User: The target is the tRNA threonylcarbamoyladenosine biosynthesis protein TsaE from Bacillota.

Target sequence: MMHQENKTAKRTLVVETPSETRCLGKLLGEQLKGGEVILLAGSLGAGKTTMVQGIAAGLGIQEHVKSPSFVLERIYRGRLVLHHFDFYRLTQEDILESGLLYDIDDSAVVAIEWPERAGEALPDSTLKVNIGFHEECLDSRPVKSENKCRITLETSEARWVEVIETIWRHRNENG

Starting minibinder sequence: MSKEEQIELVTRFYEKRLEIALRFYIEDYEAVYGSTVLTDEALDDRELTLRLALAWYVKQLRKIARQPN

Predicted structure:
């Protein structure tokens, strides 16, 4: 039915701890089948790498996943192969001319932090994740809530629409 | 694309990866650690970046060499 091909989802969750971020990542990682491209955007220090740690846990990866501080990529092997990139220190020219995404097995999972650095070099994505600090408005003044983060999940892939809606419904129904 | 063209392409990619890895080596020392003390972990990351660039290049050359003509 053509309607599923046109469906999208964009849902925002509030998390209070890094453990919750990691748990959400694990739920997403358990749904991976290979070939997915996950883009992780958002504020510095808001939990992008913590989300990737969760995703890796959902893949059964036993290695310690750490920030790809000054490496081009880190590769982890679990139920699927995970390619973890961090574009923070790269220009679009760096990305284009280094072939970082060249010849990645189409059964692997790709997770990219700071995807906006790629500009037009960015591959089509399966899932976009935006992580930022949560702001609460009390007395009409925005106030940053300590340790709370806002995580927005967005997809236009039918299977992932169902995944995101299920996760969002469960958290808001149990809330 | 011929094998020769593929080799040329991955060689250019490798050269750029090496350039980036060397830039990270210098930048990491000055920007992140303030030119004071490098931990063993920070040094390992820089070395890892260089090793991964070469490993990637060798892997690509092997793939090309194994293709039927």
């Amino acid at each position: 039915m053509m309607h599923q091909e046109n469906k999208t989802a964009k849902r925002t969750l509030v998390v209070e701890t890094p453990s919750e971020t990691r748990c959400l990542g694990k739920l997403l990682g358990e749904q991976l089948k290979g070939g997915e491209v996950i883009l992780l955007a958002g504020s510095l220090g808001a939990g992008k790498t913590t989300m990737v740690q969760g995703i890796a846990a959902g893949l059964g990866i036993q290695e310690h996943v750490k920030s790809p501080s000054f490496v081009l990529e880190r590769i982890y092997r679990g139920r699927l192969v995970l390619h973890h990139f961090d574009f923070y220190r790269l220009t679009q020219e760096d990305i284009l001319e280094s072939g970082l995404l060249y010849d990645i097995d189409d059964s692997a999972v790709v997770a990219i932090e700071w995807p906006e650095r790629a500009g037009e070099a960015l591959p089509d994505s399966t899932l976009k994740v935006n992580i930022g600090f949560h702001e609460e408005c009390l007395d009409s003044r925005p106030v940053k809530s300590e340790n709370k983060c806002r995580i927005t999940l967005e997809t236009s892939e039918a299977r992932w629409v169902e995944v995101i809606e299920t996760i969002w419904r469960h958290r808001n129904e149990n809330g | 694309m011929s094998k020769e063209e593929q080799i040329e392409l991955v060689t250019r990619f490798y050269e750029k990866r090496l350039e980036i890895a060397l830039r990270f080596y210098i930048e990491d020392y000055e920007a992140v650690y303030g030119s004071t003390v490098l931990t063993d972990e920070a040094l390992d990351d820089r070395e890892l970046t260089l090793r991964l660039a070469l490993a990637w290049y060798v892997k690509q050359l092997r793939k090309i060499a194994r293709q039927p003509n």

Expert: All structures and binding effects discussed here are predicted, not measured.

User: What does Phe13Lys/Gln60Met do to the binder?

Expert: Binder Phe13 lies against target Glu97, Ser98, Gly99 and Tyr102, while Gln60 touches target Tyr102 and hydrogen-bonds to Asp103. The mutant ties by the score, so the start remains the working design. Lys13 keeps only Ser98 and Gly99, Met60 loses the hydrogen bond, and several binder residues leave Tyr102, suggesting that this packing is dispensable.

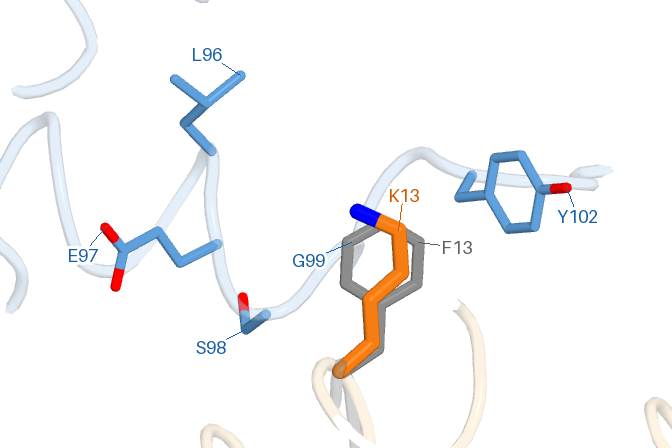
Phe13Lys near target Glu97 and Tyr102, with the old side chain gray, the new one orange and target residues blue. Throughout, dashed lines are the polar contacts of just the one model drawn; some don't hold up in repeat predictions, and the text doesn't count them.

User: And Val10Gly/Gln60Leu?

Expert: Both original residues touch target Tyr102, and Gln60 also bonds to Asp103. Predicted binding is about unchanged. Gly10 makes no lasting contact and Leu60 keeps only Tyr102, so this edge appears tolerant.

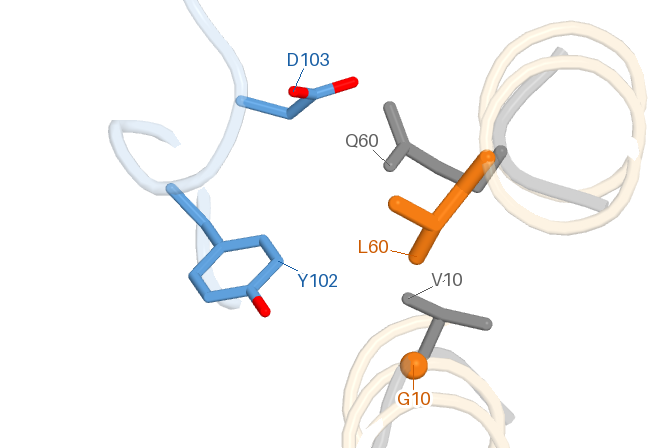
Val10Gly/Gln60Leu beside target Tyr102 and Asp103.

User: What about Phe13Asn/Lys16Glu?

Expert: Next to Phe13 on the binder's first helix, Lys16 forms salt bridges with target Asp94 and Glu97. The pair is predicted to diminish binding greatly. No reliable bound structure emerges, but a glutamate facing two carboxylates probably turns attraction into repulsion.

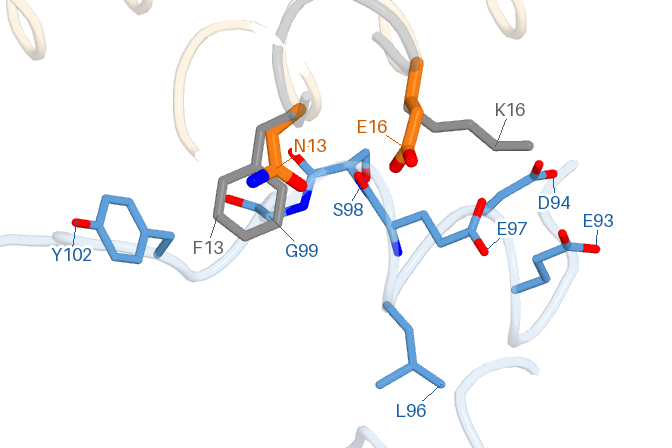
Phe13Asn/Lys16Glu overlaid on the earlier pose, near target Asp94 and Glu97.

User: How does Leu9Phe/Arg17Val fare?

Expert: Leu9 touches target Tyr102. Arg17 rests against target Leu72, Ser98 and Leu100 and hydrogen-bonds to the backbone of Ser98 and Gly99. This mutant is far inferior by the score, and its placement is uncertain. Valine's side chain cannot make those bonds, a plausible cause, though Phe9 may contribute.

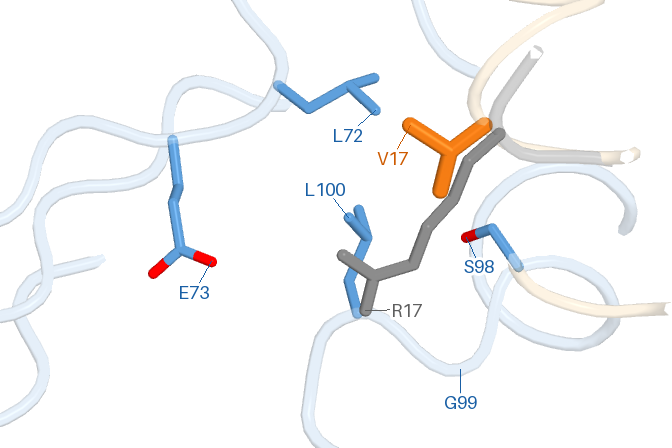
Arg17Val overlaid on the earlier pose, near target Leu72, Ser98 and Gly99.

User: And Arg23Thr/Asp45Glu?

Expert: Arg23 forms a salt bridge with target Asp94, and Asp45, on the binder's second helix, pairs with target Lys66 and Arg74. The result is level by the score. Glu45 preserves both bridges, while Thr23 loses its partner, apparently at little cost.

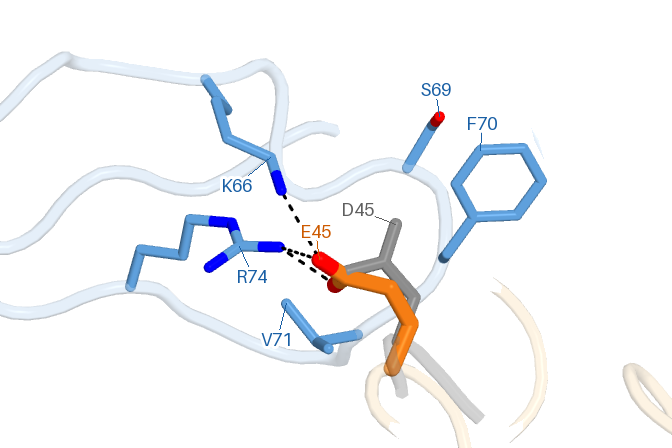
Asp45Glu with target Lys66 and Arg74.

User: What happens with Asp45Asn/Leu48His?

Expert: Asp45 holds those two bridges, and Leu48 only grazes target Val71 and Arg74. The mutant is predicted to boost binding and becomes the working design. Asn45 fits against target Phe70 and Val71 and hydrogen-bonds to Arg74. His48 meets target Val71 and bonds to the Glu73 backbone, while binder Leu52 gains target Glu73 and Ile75. A closer fit may outweigh the lost bridges, though neither change can be credited alone.

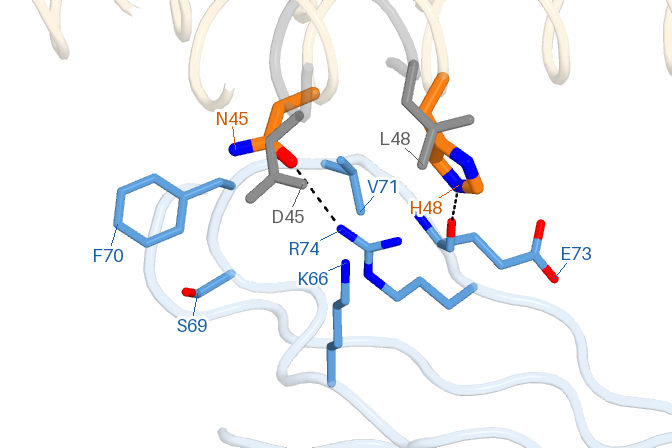
Asp45Asn/Leu48His beside target Phe70, Val71, Glu73 and Arg74.

User: What about Lys16Gln/Leu52Pro?

Expert: Lys16 bridges target Asp94 and Glu97, and Leu52 touches target Glu73 and Ile75. By the score, this is inferior to the working design. Gln16 hydrogen-bonds to Asp94 without either salt bridge, and Pro52 loses contact. Both the missing charge and proline's tendency to disrupt helices could matter.

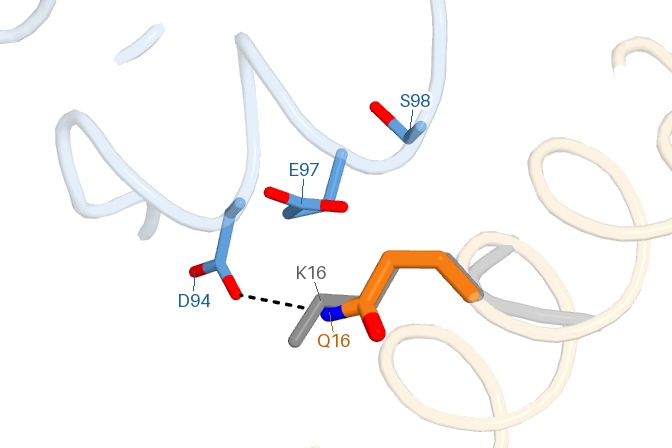
Lys16Gln facing target Asp94, Glu97 and Ser98.

User: And Phe13His/Ile20Leu?

Expert: Phe13 covers target Glu97 through Gly99 and Tyr102, and Ile20 sits against target Leu72, Leu90 and Asp94. Predicted binding holds steady. His13 adds hydrogen bonds to the target backbone at Glu97 and Gly99, and Leu20 keeps the same partners, so both seem adequate substitutes.

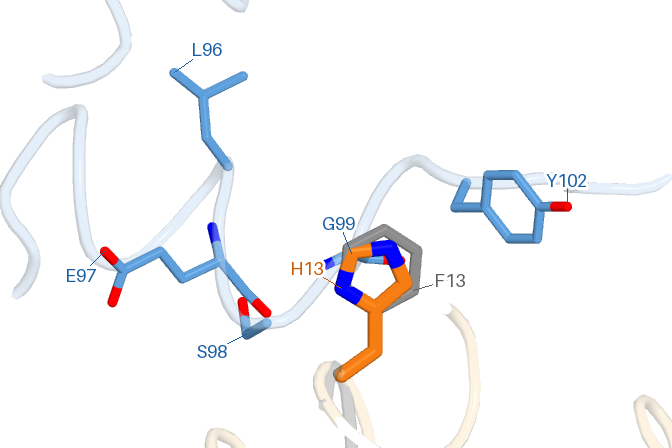
Phe13His near target Glu97, Gly99 and Tyr102.

User: What does Arg12Tyr/Glu27Asp do?

Expert: Arg12 hardly reaches target Glu97, while Glu27 bridges to target Arg89. These changes are predicted to diminish binding. Tyr12 bonds to Glu97 and Asp27 keeps the bridge, but binder Phe24 and Asp28 lose their polar links to Arg89. The shorter acid may unsettle that network.

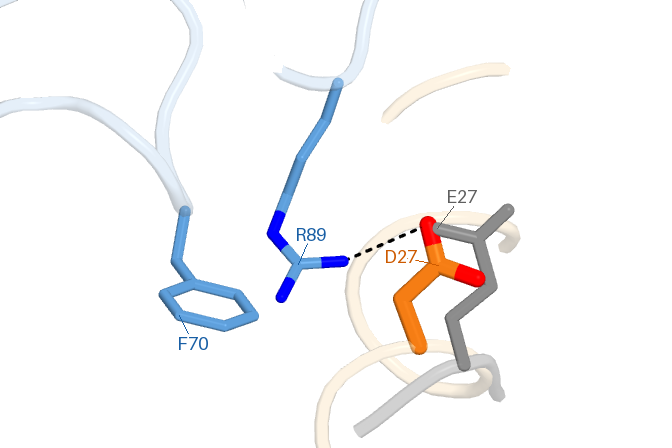
Glu27Asp with target Phe70 and Arg89.

User: How about Arg17Met/Thr49Glu?

Expert: Both original residues touch target Leu72, and Arg17 bonds to the target's Ser98 and Gly99 backbone. The mutant is far inferior by the score, with no trustworthy pose. Methionine lacks arginine's hydrogen-bond donors, and Glu49 would put a charge beside a leucine, so either could be responsible.

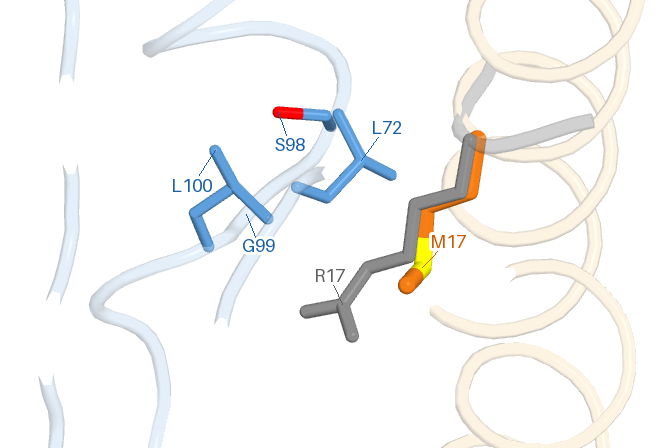
Arg17Met overlaid on the earlier pose, near target Leu72, Ser98 and Gly99.

User: And Arg23Trp/Phe24Trp?

Expert: Arg23 pairs with target Asp94. Phe24 nestles among target Phe70, Val71, Leu72, Arg89 and Leu90, with a backbone hydrogen bond to Arg89. The pair is predicted to diminish binding. Trp24 keeps those neighbours without the bond, and Trp23 has no stable contact. The larger ring at 24 may fit less well, compounding the lost bridge.

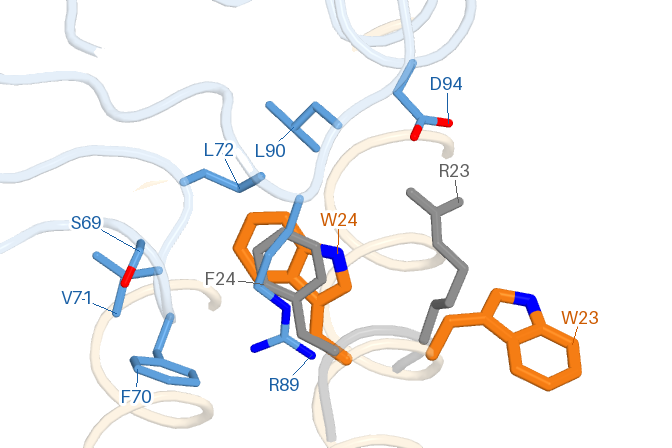
Arg23Trp/Phe24Trp around target Phe70, Arg89, Leu90 and Asp94.

User: What about Ile20Leu/Leu52Val?

Expert: Ile20 contacts target Leu72, Leu90 and Asp94, and Leu52 contacts target Glu73 and Ile75. The mutant is comparable by the score. Leu20 retains its partners and the shorter Val52 only brushes its own, suggesting that close packing at 52 is optional.

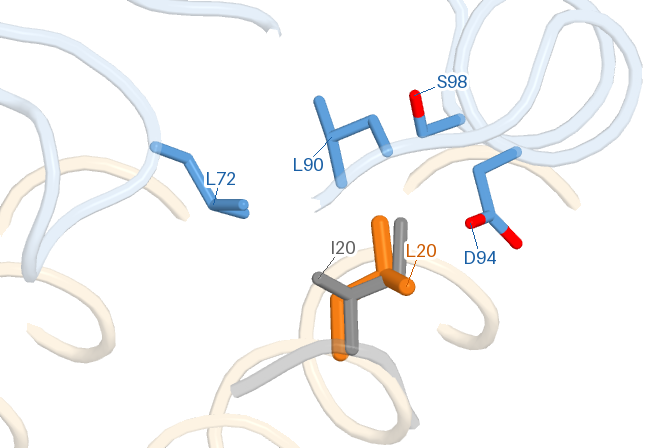
Ile20Leu among target Leu72, Leu90 and Asp94.

User: And Glu15Gln/Trp56Phe?

Expert: Glu15 has no regular target partner, and Trp56 leans on target Tyr102. Binding is predicted to stay much the same. Gln15 remains uninvolved and Phe56 still reaches Tyr102, so a smaller ring seems sufficient.

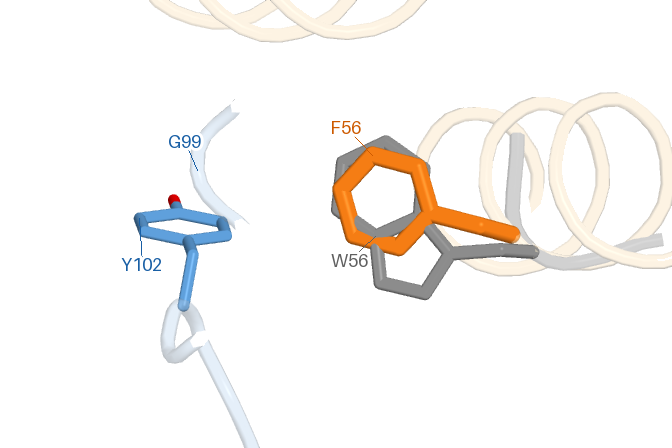
Trp56Phe near target Gly99 and Tyr102.

User: How does Arg17Asn/Arg23His fare?

Expert: Arg17 bonds to the target backbone at Ser98 and Gly99, and Arg23 bridges to target Asp94. This is predicted to diminish binding sharply. Asn17 keeps Leu72 and Ser98 on the target but loses Gly99 and Leu100, His23 disengages, and two polar links to target Arg89 disappear. Since the mutant containing Arg23Thr tolerates losing that bridge, the shortened residue 17 is the likelier cause.

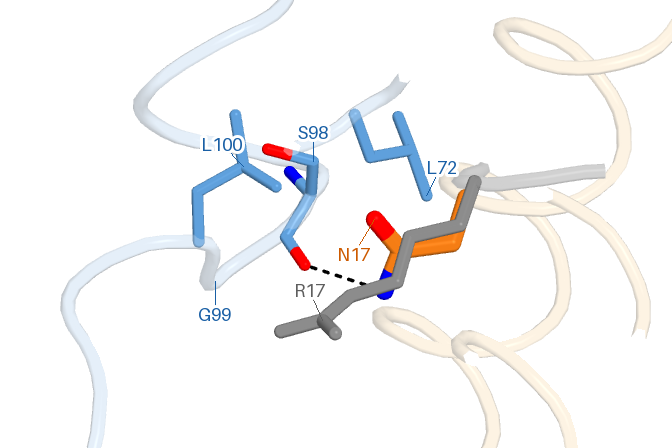
Arg17Asn with target Leu72, Ser98, Gly99 and Leu100.

User: What does Tyr33Gly/Ala53Ser do?

Expert: Neither Tyr33, in the binder's loop, nor Ala53, on its second helix, touches the target consistently. The mutant is superior by the score and becomes the working design. Gly33 stays out of contact, Ser53 skims target Leu72, and binder Thr49 gains a bond to that leucine's backbone, while some packing is lost elsewhere. These contacts do not clearly explain the gain.

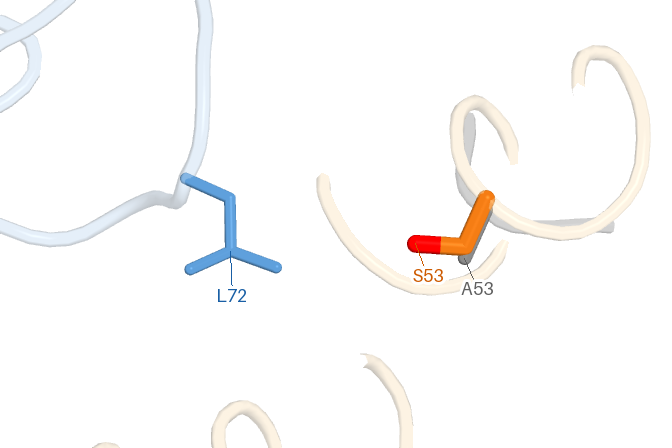
Ala53Ser beside target Leu72.

User: And Phe13Asn/Ile20Leu?

Expert: Phe13 still covers target Glu97 through Gly99 and Tyr102, and Ile20 meets target Leu72, Leu90 and Asp94. The two designs are about equal by the score. Asn13 gives up Tyr102 but bonds to the Glu97 backbone, and Leu20 keeps its contacts. This tolerance points to Lys16Glu as the problem in Phe13Asn/Lys16Glu, although the backgrounds differ.

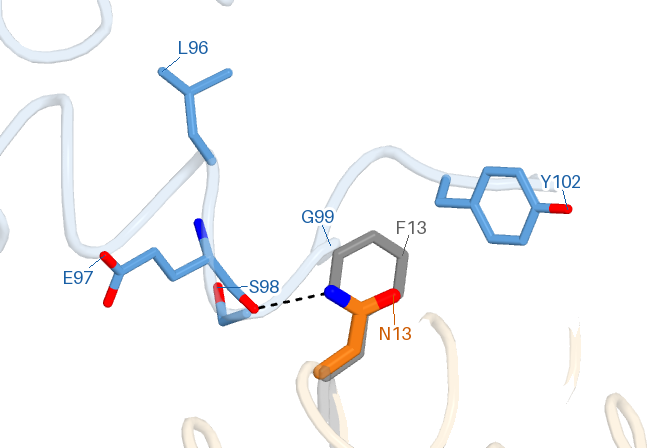
Phe13Asn near target Glu97, Ser98 and Tyr102.

User: What about Phe24Val/His48Glu?

Expert: Phe24 spans target Phe70, Val71, Arg89 and Leu90, while His48 touches target Val71 and bonds to the Glu73 backbone. The mutant is inferior by the score. Val24 reaches only Arg89, and Glu48 trades the backbone bond for a salt bridge with target Arg74. Lost aromatic packing is a likely cause, though the trade may also cost something.

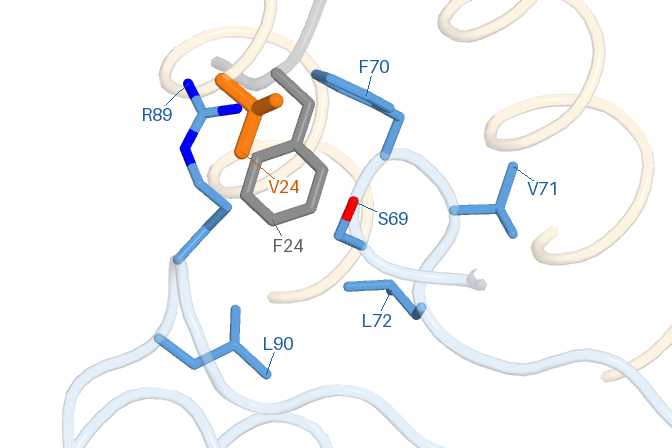
Phe24Val among target Phe70, Val71, Arg89 and Leu90.

User: And Ile20Leu/Val32Ala?

Expert: Ile20 lies against target Leu72, Leu90 and Asp94, and Val32 has no persistent contact. The pair is predicted to boost binding and is carried forward. Leu20 keeps the same partners and Ala32 gains none, so contacts offer no explanation. Ile20Leu appears in three neutral mutants, which hints at Val32Ala or the combination.

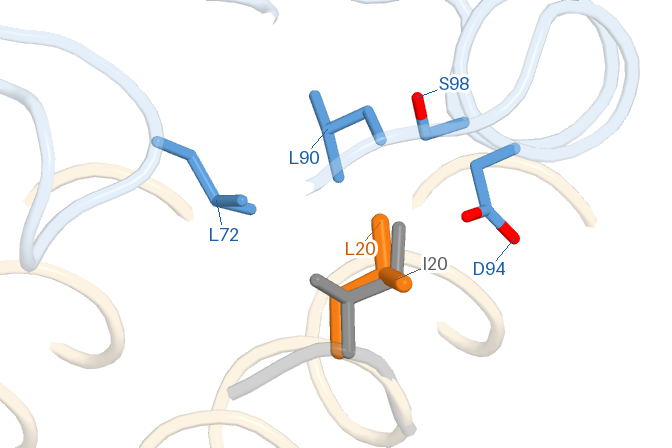
Ile20Leu with target Leu72, Leu90 and Asp94.

User: Which design is best overall?

Expert: The one carrying Ile20Leu/Val32Ala/Tyr33Gly/Asp45Asn/Leu48His/Ala53Ser. It is far superior to the start by the score, and its interface is predicted with confidence.

Its sequence is: MSKEEQIELVTRFYEKRLELALRFYIEDYEAAGGSTVLTDEALDNREHTLRLSLAWYVKQLRKIARQPN

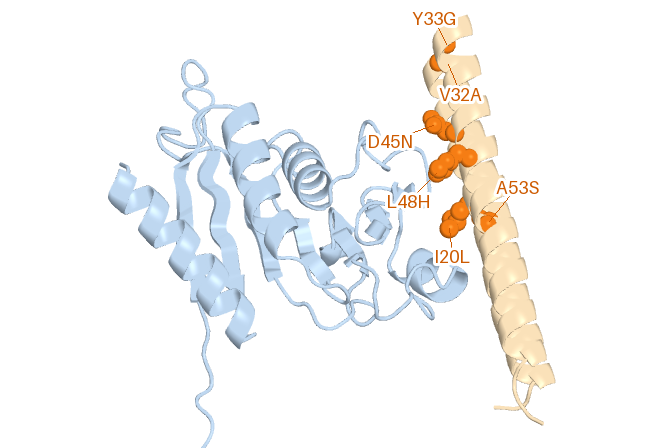
The whole final complex, with the target pale blue, the binder pale orange and side chains that differ from the start as orange spheres.

User: What does this target want from a binder?

Expert: Because changes come in pairs, individual roles are inferred. On the binder's first helix, the predictions favor arginine at 17 to reach the target's Ser98 and Gly99 backbone, and a positive charge at 16 facing target Asp94 and Glu97. They favor leucine or isoleucine at 20 and phenylalanine at 24 over the hydrophobic patch of target Phe70, Leu72 and Leu90, with glutamate at 27 beside target Arg89.

On the second helix, they favor Asn45 with His48, combining packing and hydrogen bonds along target Phe70 to Arg74. Small residues at binder positions 32, 33 and 53 accompany predicted gains for unclear reasons, while positions 10, 13, 56 and 60, around target Tyr102, are permissive.

The predictions argue most strongly against replacing binder Arg17 or making position 16 acidic. Valine or tryptophan at 24, aspartate at 27 and proline at 52 also appear only in mutants predicted to diminish binding.